The target is coenzyme PQQ synthesis protein D (PqqD) from Cyanophyceae, and its sequence, possibly one domain of the protein, is MSILLKQLTSNQSEIAAQVLDGELIIINLSDGVYYSMDEIGADVWVLLEQGYSLSAISQTLSVAYNIPQNTIEDDLQALGQQLISENLVRVSEQDLSTQSSLPQLETIRDSYRSPILNIYRDMADMLALDPPMPDLKEVPWK
The first baseline is an 81-residue minibinder: QEEEEEEDLIYKKVYVYDEDGEEIEAYIKRRKGRRFLLYDEEGEEFEEYSDENGTRIFPFYSPRKKRWYAIVVDKDGKVLN

Computed backbone of the complex, before any changes:
């Protein structure tokens, strides 16, 4: 049913995740599939890593952006289920909401946008779709 | 000569963030059936990111920056850059 109050734990040994200039990049180390989320999604991920439930995160976002909490909860329920389905997080067997206080955001973005997990499953095909060299061409070797 | 040379299947400029968050230009190569390797502009493999130490290199495309980047992880899955 709802995962809003569950503890979601990242599969740290199986993924690499990094925030680069406000964009979250997650890579599944077993198959090289990678994922991205923009600003709001990156913020959600960081708070999940700190042990907050999606319910607590939704409440913090609702206050910060003045958006009804249930609207954000719908977004984060969908995101959380997608993260589980991609094996980026798992539901902890412990019940949870072990955090008694609400998380705080380090940055307030210009506006709330529903977080979307972008999924990129075929890296070799994606590399082939870009131009061979962004500028130019010289190969300095051999 | 009958040749069984391996050819690079992918050769592409990518960006890598250093420890200070600055972008460094690099070149990613992949031979058929092998992992990605990362080289500098002069063709030297980055010693700290050499696959001899069990490091792994994962290219990804940033739609926001419209560029290819690479993340380097050690043998234990820890990001090195």
């Amino acid at each position: 049913m709802s995962i809003l109050l569950k503890q979601l734990t990242s599969n740290q040994s199986e993924i690499a995740a990094q925030v680069l200039d406000g964009e979250l990049i997650i890579i599944n180390l077993s198959d090289g599939v990678y994922y991205s989320m923009d600003e709001i999604g990156a913020d959600v991920w960081v708070l999940l890593e700190q042990g907050y439930s999606l319910s607590a995160i939704s409440q913090t976002l609702s206050v910060a952006y003045n958006i009804p909490q249930n609207t954000i909860e719908d977004d984060l329920q969908a995101l959380g289920q997608q993260l589980i389905s991609e094996n980026l997080v798992r539901v902890s067997e412990q019940d949870l909401s072990t955090q008694s206080s609400l998380p705080q955001l380090e940055t307030i973005r210009d506006s709330y946008r529903s977080p979307i997990l972008n999924i990129y499953r075929d890296m070799a095909d994606m590399l082939a779709l870009d131009p061979p060299m962004p500028d130019l061409k010289e190969v300095p070797w051999k | 000569q009958e040749e069984e040379e391996e050819e690079d299947l992918i050769y592409k400029k990518v960006y890598v963030y250093d420890e200070d968050g600055e972008e460094i230009e690099a070149y990613i190569k992949r031979r058929k059936g092998r992992r990605f390797l990362l080289y500098d502009e002069e063709g030297e493999e980055f010693e700290e990111y050499s696959d001899e130490n069990g490091t792994r290199i994962f290219p990804f495309y940033s739609p926001r920056k419209k560029r290819w980047y690479a993340i380097v992880v050690d043998k234990d899955g820890k990001v090195l850059n």
Structures and verdicts on binding are all computed, not measured; each verdict reflects how a structure prediction model rated the modelled interface.

Problem: In the binder's strand 2, Tyr27 packs against the target's Met133. In strand 4, Phe60 packs against target residues Leu20, Ile25 and Tyr34. Glu44, in a loop, has no steady target contact. How does Tyr27Ile + Glu44Ile + Phe60Lys change affinity for the target?

Solution: Probably lowers it, by a large predicted margin, so the baseline stays. The candidate has no reliable modelled pose, so there are no new contacts to read. A likely contributor is Phe60Lys, which puts a charged chain where an aromatic ring met mostly greasy residues, but the three mutations are not separated.

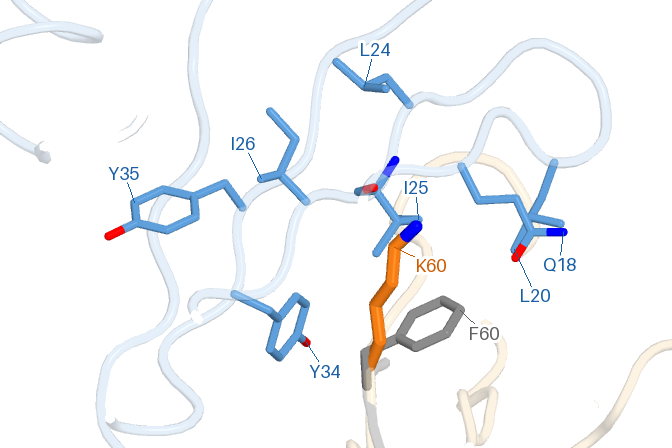
Phe60Lys laid onto the earlier design's pose, with the old side chain gray, the new one orange and target residues including Leu20, Ile25 and Tyr34 blue. Here and below, any dashes link polar atoms that lie close in one sampled model; the text counts only contacts that most of the models share.

Problem: Phe36, in a binder loop, packs against the target's Leu127. Val16 in strand 1 and Glu23 in strand 2 have no steady target contact. How does Val16Phe + Glu23Leu + Phe36Trp look for binding?

Solution: Promising: predicted binding improves, and this candidate becomes the baseline. Yet none of the three new side chains holds a steady target contact, and Trp36 loses Leu127. Elsewhere, the binder's Tyr17 gains a hydrogen bond to the target's Asp21 and Phe58 gains packing on the target's Tyr34, while Lys12 loses its packing on Leu127. The contacts do not show which mutation helps, or why.

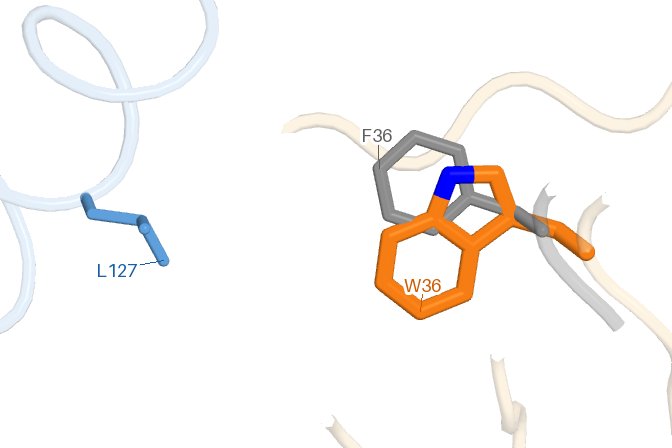
Phe36Trp in close-up, with the target's Leu127.

Problem: Consider Asp40Glu + Glu42Lys. Both old residues sit in a binder loop and only graze the target's Trp141. Does the candidate raise, lower, or preserve binding to the target?

Solution: Lowers it, according to the prediction, and the baseline stays. Neither new residue has a steady target contact, and the modelled pose shifts. Lys12 loses its salt bridge with the target's Asp130, and Tyr27 loses its packing on Pro140 and Trp141. Those losses may account for the drop, but the contacts do not say why two edge mutations would cause them.

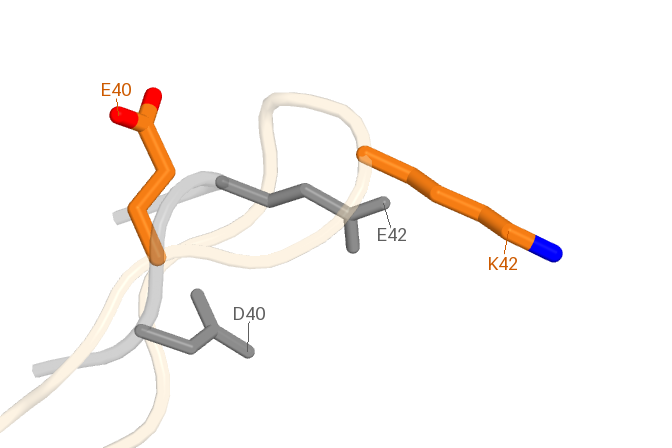
Asp40Glu and Glu42Lys, with the old binder laid onto the new pose and no target residue close enough to be drawn.

Problem: Phe58 and Phe60 are both in the binder's strand 4. Phe58 packs on the target's Ile27, Leu29 and Tyr34; Phe60 packs on Ile25, Tyr34 and Met126. Glu42, in a loop, only brushes Trp141. How does Glu42Leu + Phe58Trp + Phe60Asp change affinity for the target?

Solution: Probably lowers it, and by a lot. The baseline is kept. No dependable pose is predicted, so the new contacts are unknown. Aspartate is small and negatively charged, which probably suits the greasy surroundings of position 60 badly. Still, the larger ring at position 58 changes at the same time, so the blame cannot be divided.

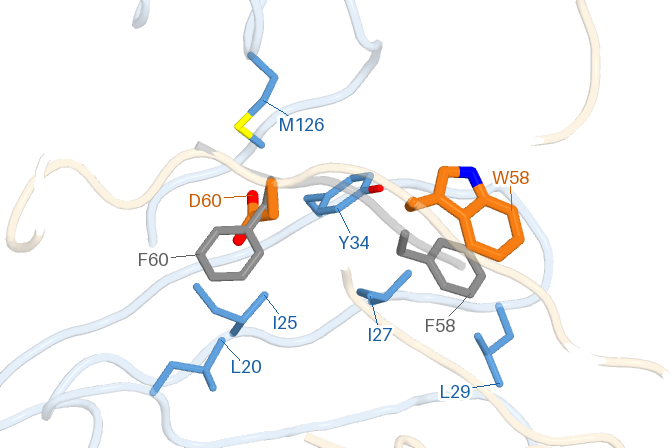
Phe60Asp and Phe58Trp laid onto the earlier design's pose, with target residues including Ile25, Ile27, Leu29 and Tyr34.

Problem: Lys29 in strand 2 packs on the target's Trp141. Arg56 in strand 4 packs on Leu29 and hydrogen-bonds to its backbone. Phe58 packs on Ile27, Leu29 and Tyr34. How does Lys29Arg + Arg56Ile + Phe58Ala look for binding?

Solution: Poor; predicted binding deteriorates sharply, and the baseline stands. Arg29 has no steady contact, Ile56 keeps the packing on Leu29 but not the hydrogen bond, and Ala58 reaches only Ile27. Phe60 also loses its packing on Met126. Alanine is probably too small to fill the space of a phenylalanine ring, though the other two mutations may share in the loss.

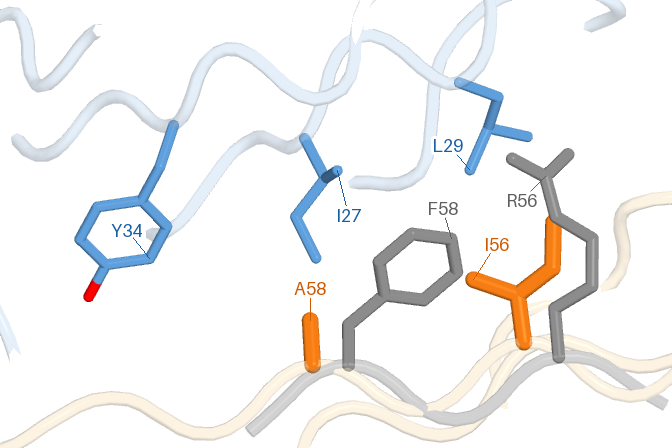
Phe58Ala and Arg56Ile beside the target's Ile27, Leu29 and Tyr34.

Problem: Consider Glu5Val + Tyr11Gly + Arg64Lys. Glu5, in helix 1, has no steady target contact. Tyr11, in strand 1, packs along target residues Leu136 to Val139 and hydrogen-bonds to the backbone there. Arg64, in a loop, hydrogen-bonds to the backbone of Asp21. Does the candidate raise, lower, or preserve binding to the target?

Solution: Lowers it, the model predicts, so the baseline does not change. Val5 and Gly11 have no steady contact, and Lys64 only grazes Gly22, Glu23 and Asp38. The pose shifts: Arg35 gains a salt bridge with the target's Asp130 while Lys12 loses its own. Glycine has no side chain with which to replace tyrosine's contacts, but whether that loss drives the result is unclear.

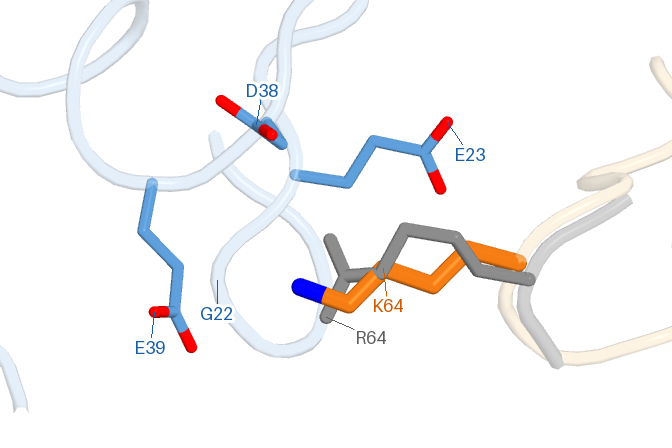
Arg64Lys, with the old binder laid onto the new pose, near the target's Gly22, Glu23, Asp38 and Glu39.

Problem: Tyr61, in strand 4, packs on the target's Leu129 and Asp130. Gly77, in a loop, lies at the margin of Ile15, Ala16 and Leu29. How does Tyr61Ala + Gly77Val change affinity for the target?

Solution: Probably lowers it, by a large predicted margin, leaving the baseline in place. The pose is too uncertain for its contacts to be read. Tyr61Ala removes a large aromatic side chain and probably its packing too, but the added bulk of Gly77Val could also matter, and nothing here separates them.

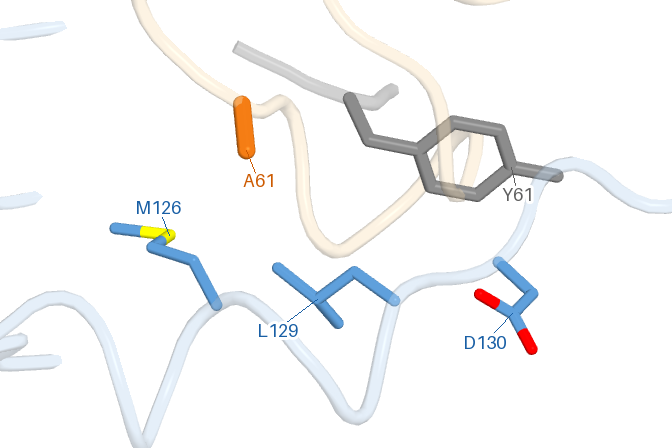
Tyr61Ala in close-up, with the target's Met126, Leu129 and Asp130.

Problem: Tyr11 packs along the target's Leu136 to Val139 and hydrogen-bonds to the backbone there. Tyr17, also in strand 1, packs on Leu20 and hydrogen-bonds to Asp21. Arg34, in a loop, has no steady target contact. How does Tyr11Ile + Tyr17Lys + Arg34Tyr look for binding?

Solution: Promising: binding improves in the prediction, and all three mutations enter the baseline. Ile11 gives up Tyr11's contacts, and the new Tyr34 makes none that are steady. Lys17 still packs on Leu20 and now hydrogen-bonds to the backbone of Val19. The pose shifts, and Phe60 gains packing on the target's Tyr120. Lysine's long, flexible chain may suit position 17, but the gain belongs to the set.

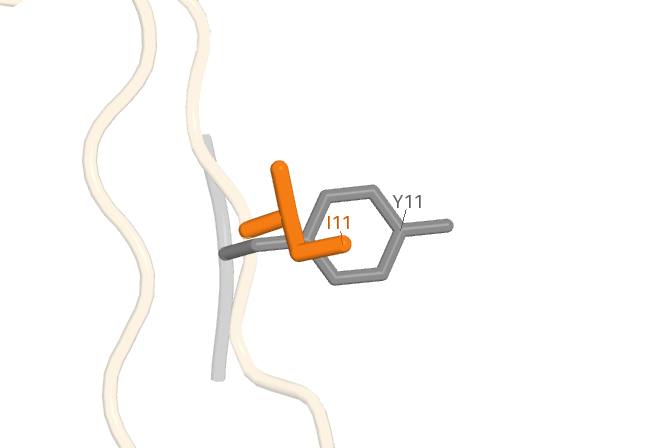
Tyr11Ile, with the old binder laid onto the new pose and no target residue close enough to be drawn.

Problem: Consider Glu6Met + Lys17Tyr + Lys32His. Lys17 packs on the target's Leu20 and hydrogen-bonds to the backbone of Val19. Glu6, in helix 1, and Lys32, in a loop, have no steady target contact. Does the candidate raise, lower, or preserve binding to the target?

Solution: Lowers it, by prediction; the baseline keeps Lys17. Tyr17 packs on Leu20 and recovers the hydrogen bond to Asp21, but the bond to Val19's backbone is gone. Met6 and His32 make no steady contact. The result agrees with lysine being the better choice at position 17, without proving it, because two other mutations come along.

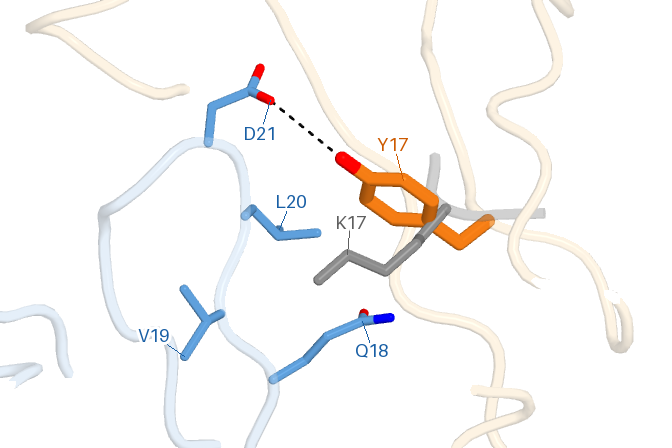
Lys17Tyr in close-up, with the target's Gln18, Val19, Leu20 and Asp21.

Problem: Phe60 now packs on the target's Glu23, Ile25, Tyr34, Ser36, Tyr120 and Met126. Trp68, in strand 5, packs on Met126, Leu127 and Asp130, and hydrogen-bonds to Asp130. How does Phe60Leu + Trp68Tyr change affinity for the target?

Solution: Probably lowers it, and the predicted drop is large. The baseline remains. Leu60 packs on only Ile25, Ile27 and Tyr34, while Tyr68 has no steady target contact. The pose shifts, and Arg64 loses its salt bridge with Glu39. Both new side chains are smaller than the old ones, which probably leaves less surface buried, though their shares of the loss are unknown.

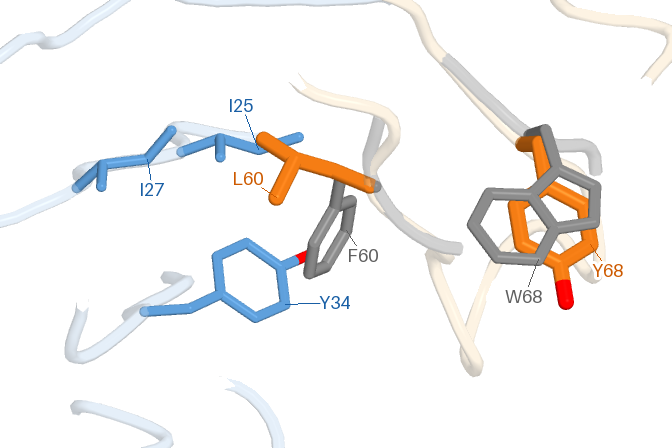
Phe60Leu and Trp68Tyr, with the old binder laid onto the new pose, near the target's Ile25, Ile27 and Tyr34.

Problem: Arg64 forms a salt bridge with the target's Glu39 but also lies near the like-charged Arg113. Tyr69, in strand 5, packs on Leu20 and Asp21 and hydrogen-bonds to Asp21. How does Arg64Leu + Tyr69Trp look for binding?

Solution: Promising: predicted binding improves, and the candidate becomes the baseline. Leu64 packs on the target's Glu23 and Asp38. Trp69 keeps Leu20 and Asp21, adds Ile25, and hydrogen-bonds to Glu23. Nearby, Lys65 gains a salt bridge with Asp21 as Arg67 loses one. Tryptophan's larger aromatic surface probably helps it reach Ile25, but the two mutations are not tested apart.

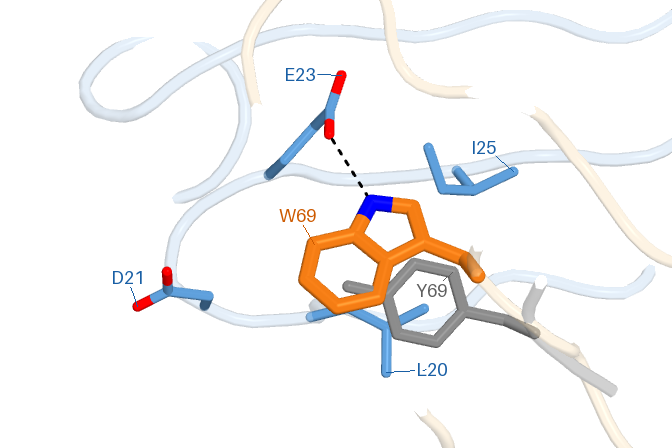
Tyr69Trp beside the target's Leu20, Asp21, Glu23 and Ile25.

Problem: Consider Arg30Phe + Leu64His + Lys78Ser. Arg30, in strand 2, packs on the target's Asp130 and forms a salt bridge with it. Leu64 packs on Glu23 and Asp38. Lys78, in a loop, only skims Gln12. Does the candidate raise, lower, or preserve binding to the target?

Solution: Lowers it, in the model's estimate, so Arg30, Leu64 and Lys78 all stay. None of the replacements makes a steady target contact. The pose shifts; Lys12 picks up a salt bridge with Asp130, but Lys17 loses its bond to the backbone of Val19. Uncharged phenylalanine cannot replace arginine's salt bridge, a plausible part of the loss.

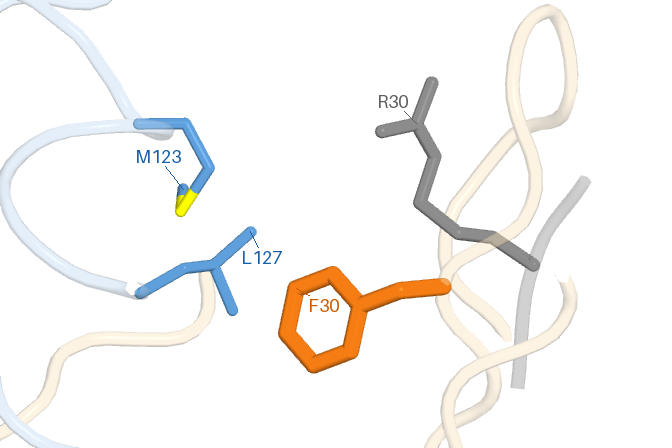
Arg30Phe, with the old binder laid onto the new pose, near the target's Met123 and Leu127.

Problem: The binder's own Tyr34, in a loop, has only a slight contact with the target's Asp130. Phe58 packs on Ile27 and Leu29. How does Tyr34Met + Phe58Ala change affinity for the target?

Solution: Probably lowers it, with a large predicted loss, and the baseline holds. Met34 has no steady contact, and Ala58 has only faint ones with Ile27 and Leu129. Arg56 gains packing on Leu129, which evidently does not compensate. The loss of the ring at position 58 is the likelier cause, since Tyr34 had little contact to lose.

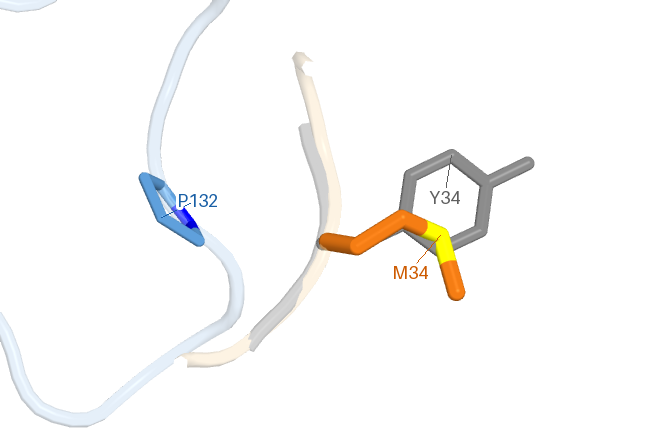
The binder's Tyr34Met, with the old binder laid onto the new pose, near the target's Pro132.

Problem: Leu23, in strand 2, packs on the target's Leu20 and Asp21. In a loop, the binder's Tyr34 lightly contacts Asp130, and Arg35 does the same with Asp130 and Met133. How does Leu23Phe + Tyr34Trp + Arg35Tyr look for binding?

Solution: Poor; binding deteriorates greatly in the prediction, and the baseline is unchanged. Phe23 still packs on Leu20 and Asp21, while Trp34 and Tyr35 have no steady contact. Lys12 even gains a salt bridge with Asp130, and Phe60 gains packing on Met126, though Lys65 loses its packing on Glu23. These contacts do not explain so large a drop.

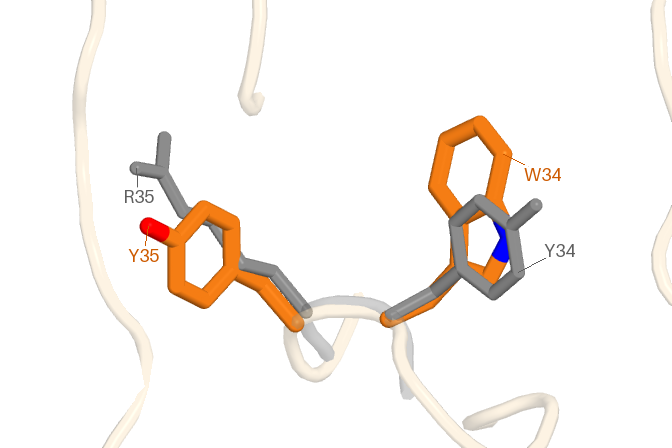
The binder's Arg35Tyr and Tyr34Trp, with the old binder laid onto the new pose and no target residue close enough to be drawn.

Problem: Consider Phe58Tyr + Phe60His + Pro63Val. Phe58 packs on the target's Ile27 and Leu29; Phe60 packs on Ile25, Tyr34 and Tyr120. Pro63, in a loop, has marginal contact with Tyr120. Does the candidate raise, lower, or preserve binding to the target?

Solution: Lowers it, and by a wide predicted margin. The baseline keeps all three old residues. The pose cannot be trusted, so no new contacts are available. Tyrosine and histidine are both aromatic but more polar than phenylalanine, which probably fits this greasy surface less well. Which mutation costs most is unknown.

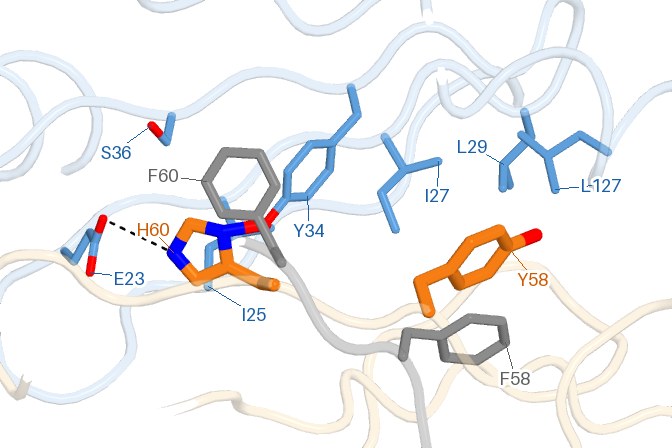
Phe60His and Phe58Tyr, with target residues including Ile25, Ile27, Leu29 and Tyr34.

Problem: Phe58 packs on the target's Ile27 and Leu29, and the binder's Tyr34 has slight contact with Asp130. How does Tyr34Leu + Phe58Ala change affinity for the target?

Solution: Probably lowers it, again by a large predicted amount, and the baseline stays. The model offers no trustworthy pose. Phe58Ala has now appeared with three different sets of partners, and each candidate falls far behind its baseline. That pattern fits a real need for bulk at position 58, although the mutation has never been tried alone.

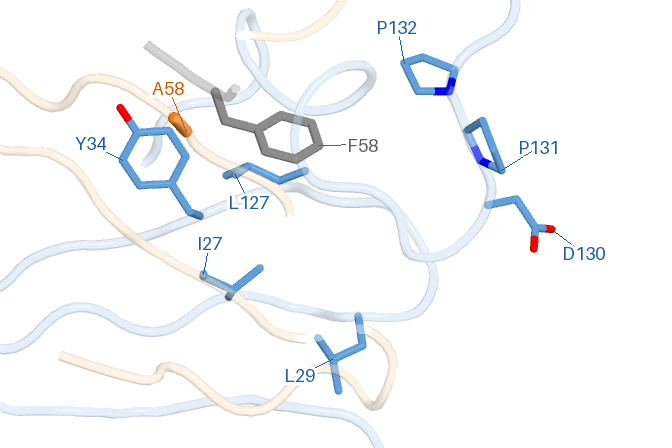
Phe58Ala in close-up, with target residues including Ile27, Leu29, Tyr34 and Leu127.

Problem: Tyr39, in strand 3, has no steady target contact. Phe58 packs on the target's Ile27 and Leu29. How does Tyr39Lys + Phe58Leu look for binding?

Solution: Poor; predicted binding deteriorates by a large margin, and the baseline is retained. Lys39 gains packing on Trp141. Leu58 packs on Ile27 and Leu127 but loses Leu29, and Lys65 loses its packing on Asp21. Leucine is greasy but smaller than phenylalanine and has no ring, so greasiness alone is probably not enough at position 58.

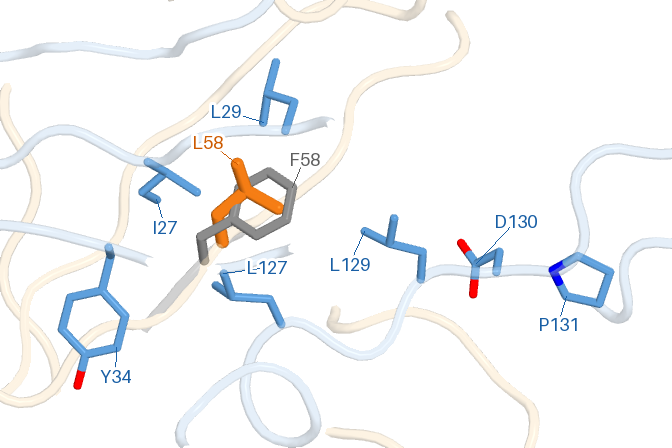
Phe58Leu in close-up, with target residues including Ile27, Leu29 and Leu127.

Problem: Consider Lys17Glu + Lys29Ala + Glu45Gly. Lys17 packs on the target's Leu20 and hydrogen-bonds to the backbone of Val19. Lys29, in strand 2, and Glu45, in a loop, have no steady target contact. Does the candidate raise, lower, or preserve binding to the target?

Solution: Lowers it, with a large predicted loss, and the baseline stays. Glu17 still packs on Leu20 but loses the hydrogen bond to Val19's backbone. Ala29 barely meets Leu136, and Gly45 meets nothing steadily. Lysine to glutamate reverses the charge, probably a poor fit close to the target's negative Asp21, though the other mutations may contribute.

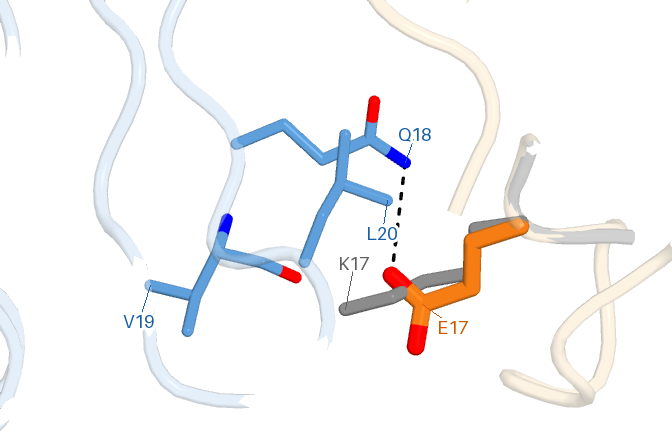
Lys17Glu, with the old binder laid onto the new pose, near the target's Gln18, Val19 and Leu20.

The best design is therefore the baseline set by Arg64Leu + Tyr69Trp, which also carries Val16Phe, Glu23Leu, Phe36Trp, Tyr11Ile, Tyr17Lys and Arg34Tyr. Its predicted binding is far better than that of the starting design: QEEEEEEDLIIKKVYFKDEDGELIEAYIKRRKGYRWLLYDEEGEEFEEYSDENGTRIFPFYSPLKKRWWAIVVDKDGKVLN

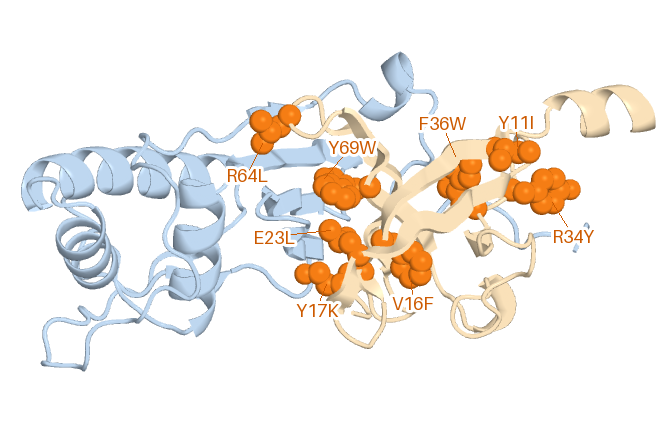
The whole final complex, with the target pale blue, the binder pale orange and the side chains that differ from the start shown as orange spheres.

What does this target want from a binder? Above all, the predictions favor phenylalanine at positions 58 and 60 in strand 4, against the target's greasy patch of Ile25, Ile27, Leu29 and Tyr34. At 58, alanine, leucine, tryptophan and tyrosine all appear in candidates that fall far behind; at 60, so do lysine, aspartate, leucine and histidine. Every one of those candidates carries other mutations, so the pattern is strong but not isolated. Tyr61 and Trp68 also look worth keeping, on the evidence of one mixed candidate each.

Around the target's Leu20, Asp21 and Glu23, the predictions favor lysine at position 17, leucine at 23 and 64, and tryptophan at 69. Lysine at 65 pairs with Asp21 but is never varied. Arginine at 30 can pair with Asp130, and the one candidate that removes it does worse. Avoid charged or shrunken side chains on the greasy patch, and avoid negative charge at position 17. Position 11 tolerates losing its tyrosine in one set and not in another, so it teaches little. The benefit of the set with Phe16, Leu23 and Trp36 remains unexplained by contacts.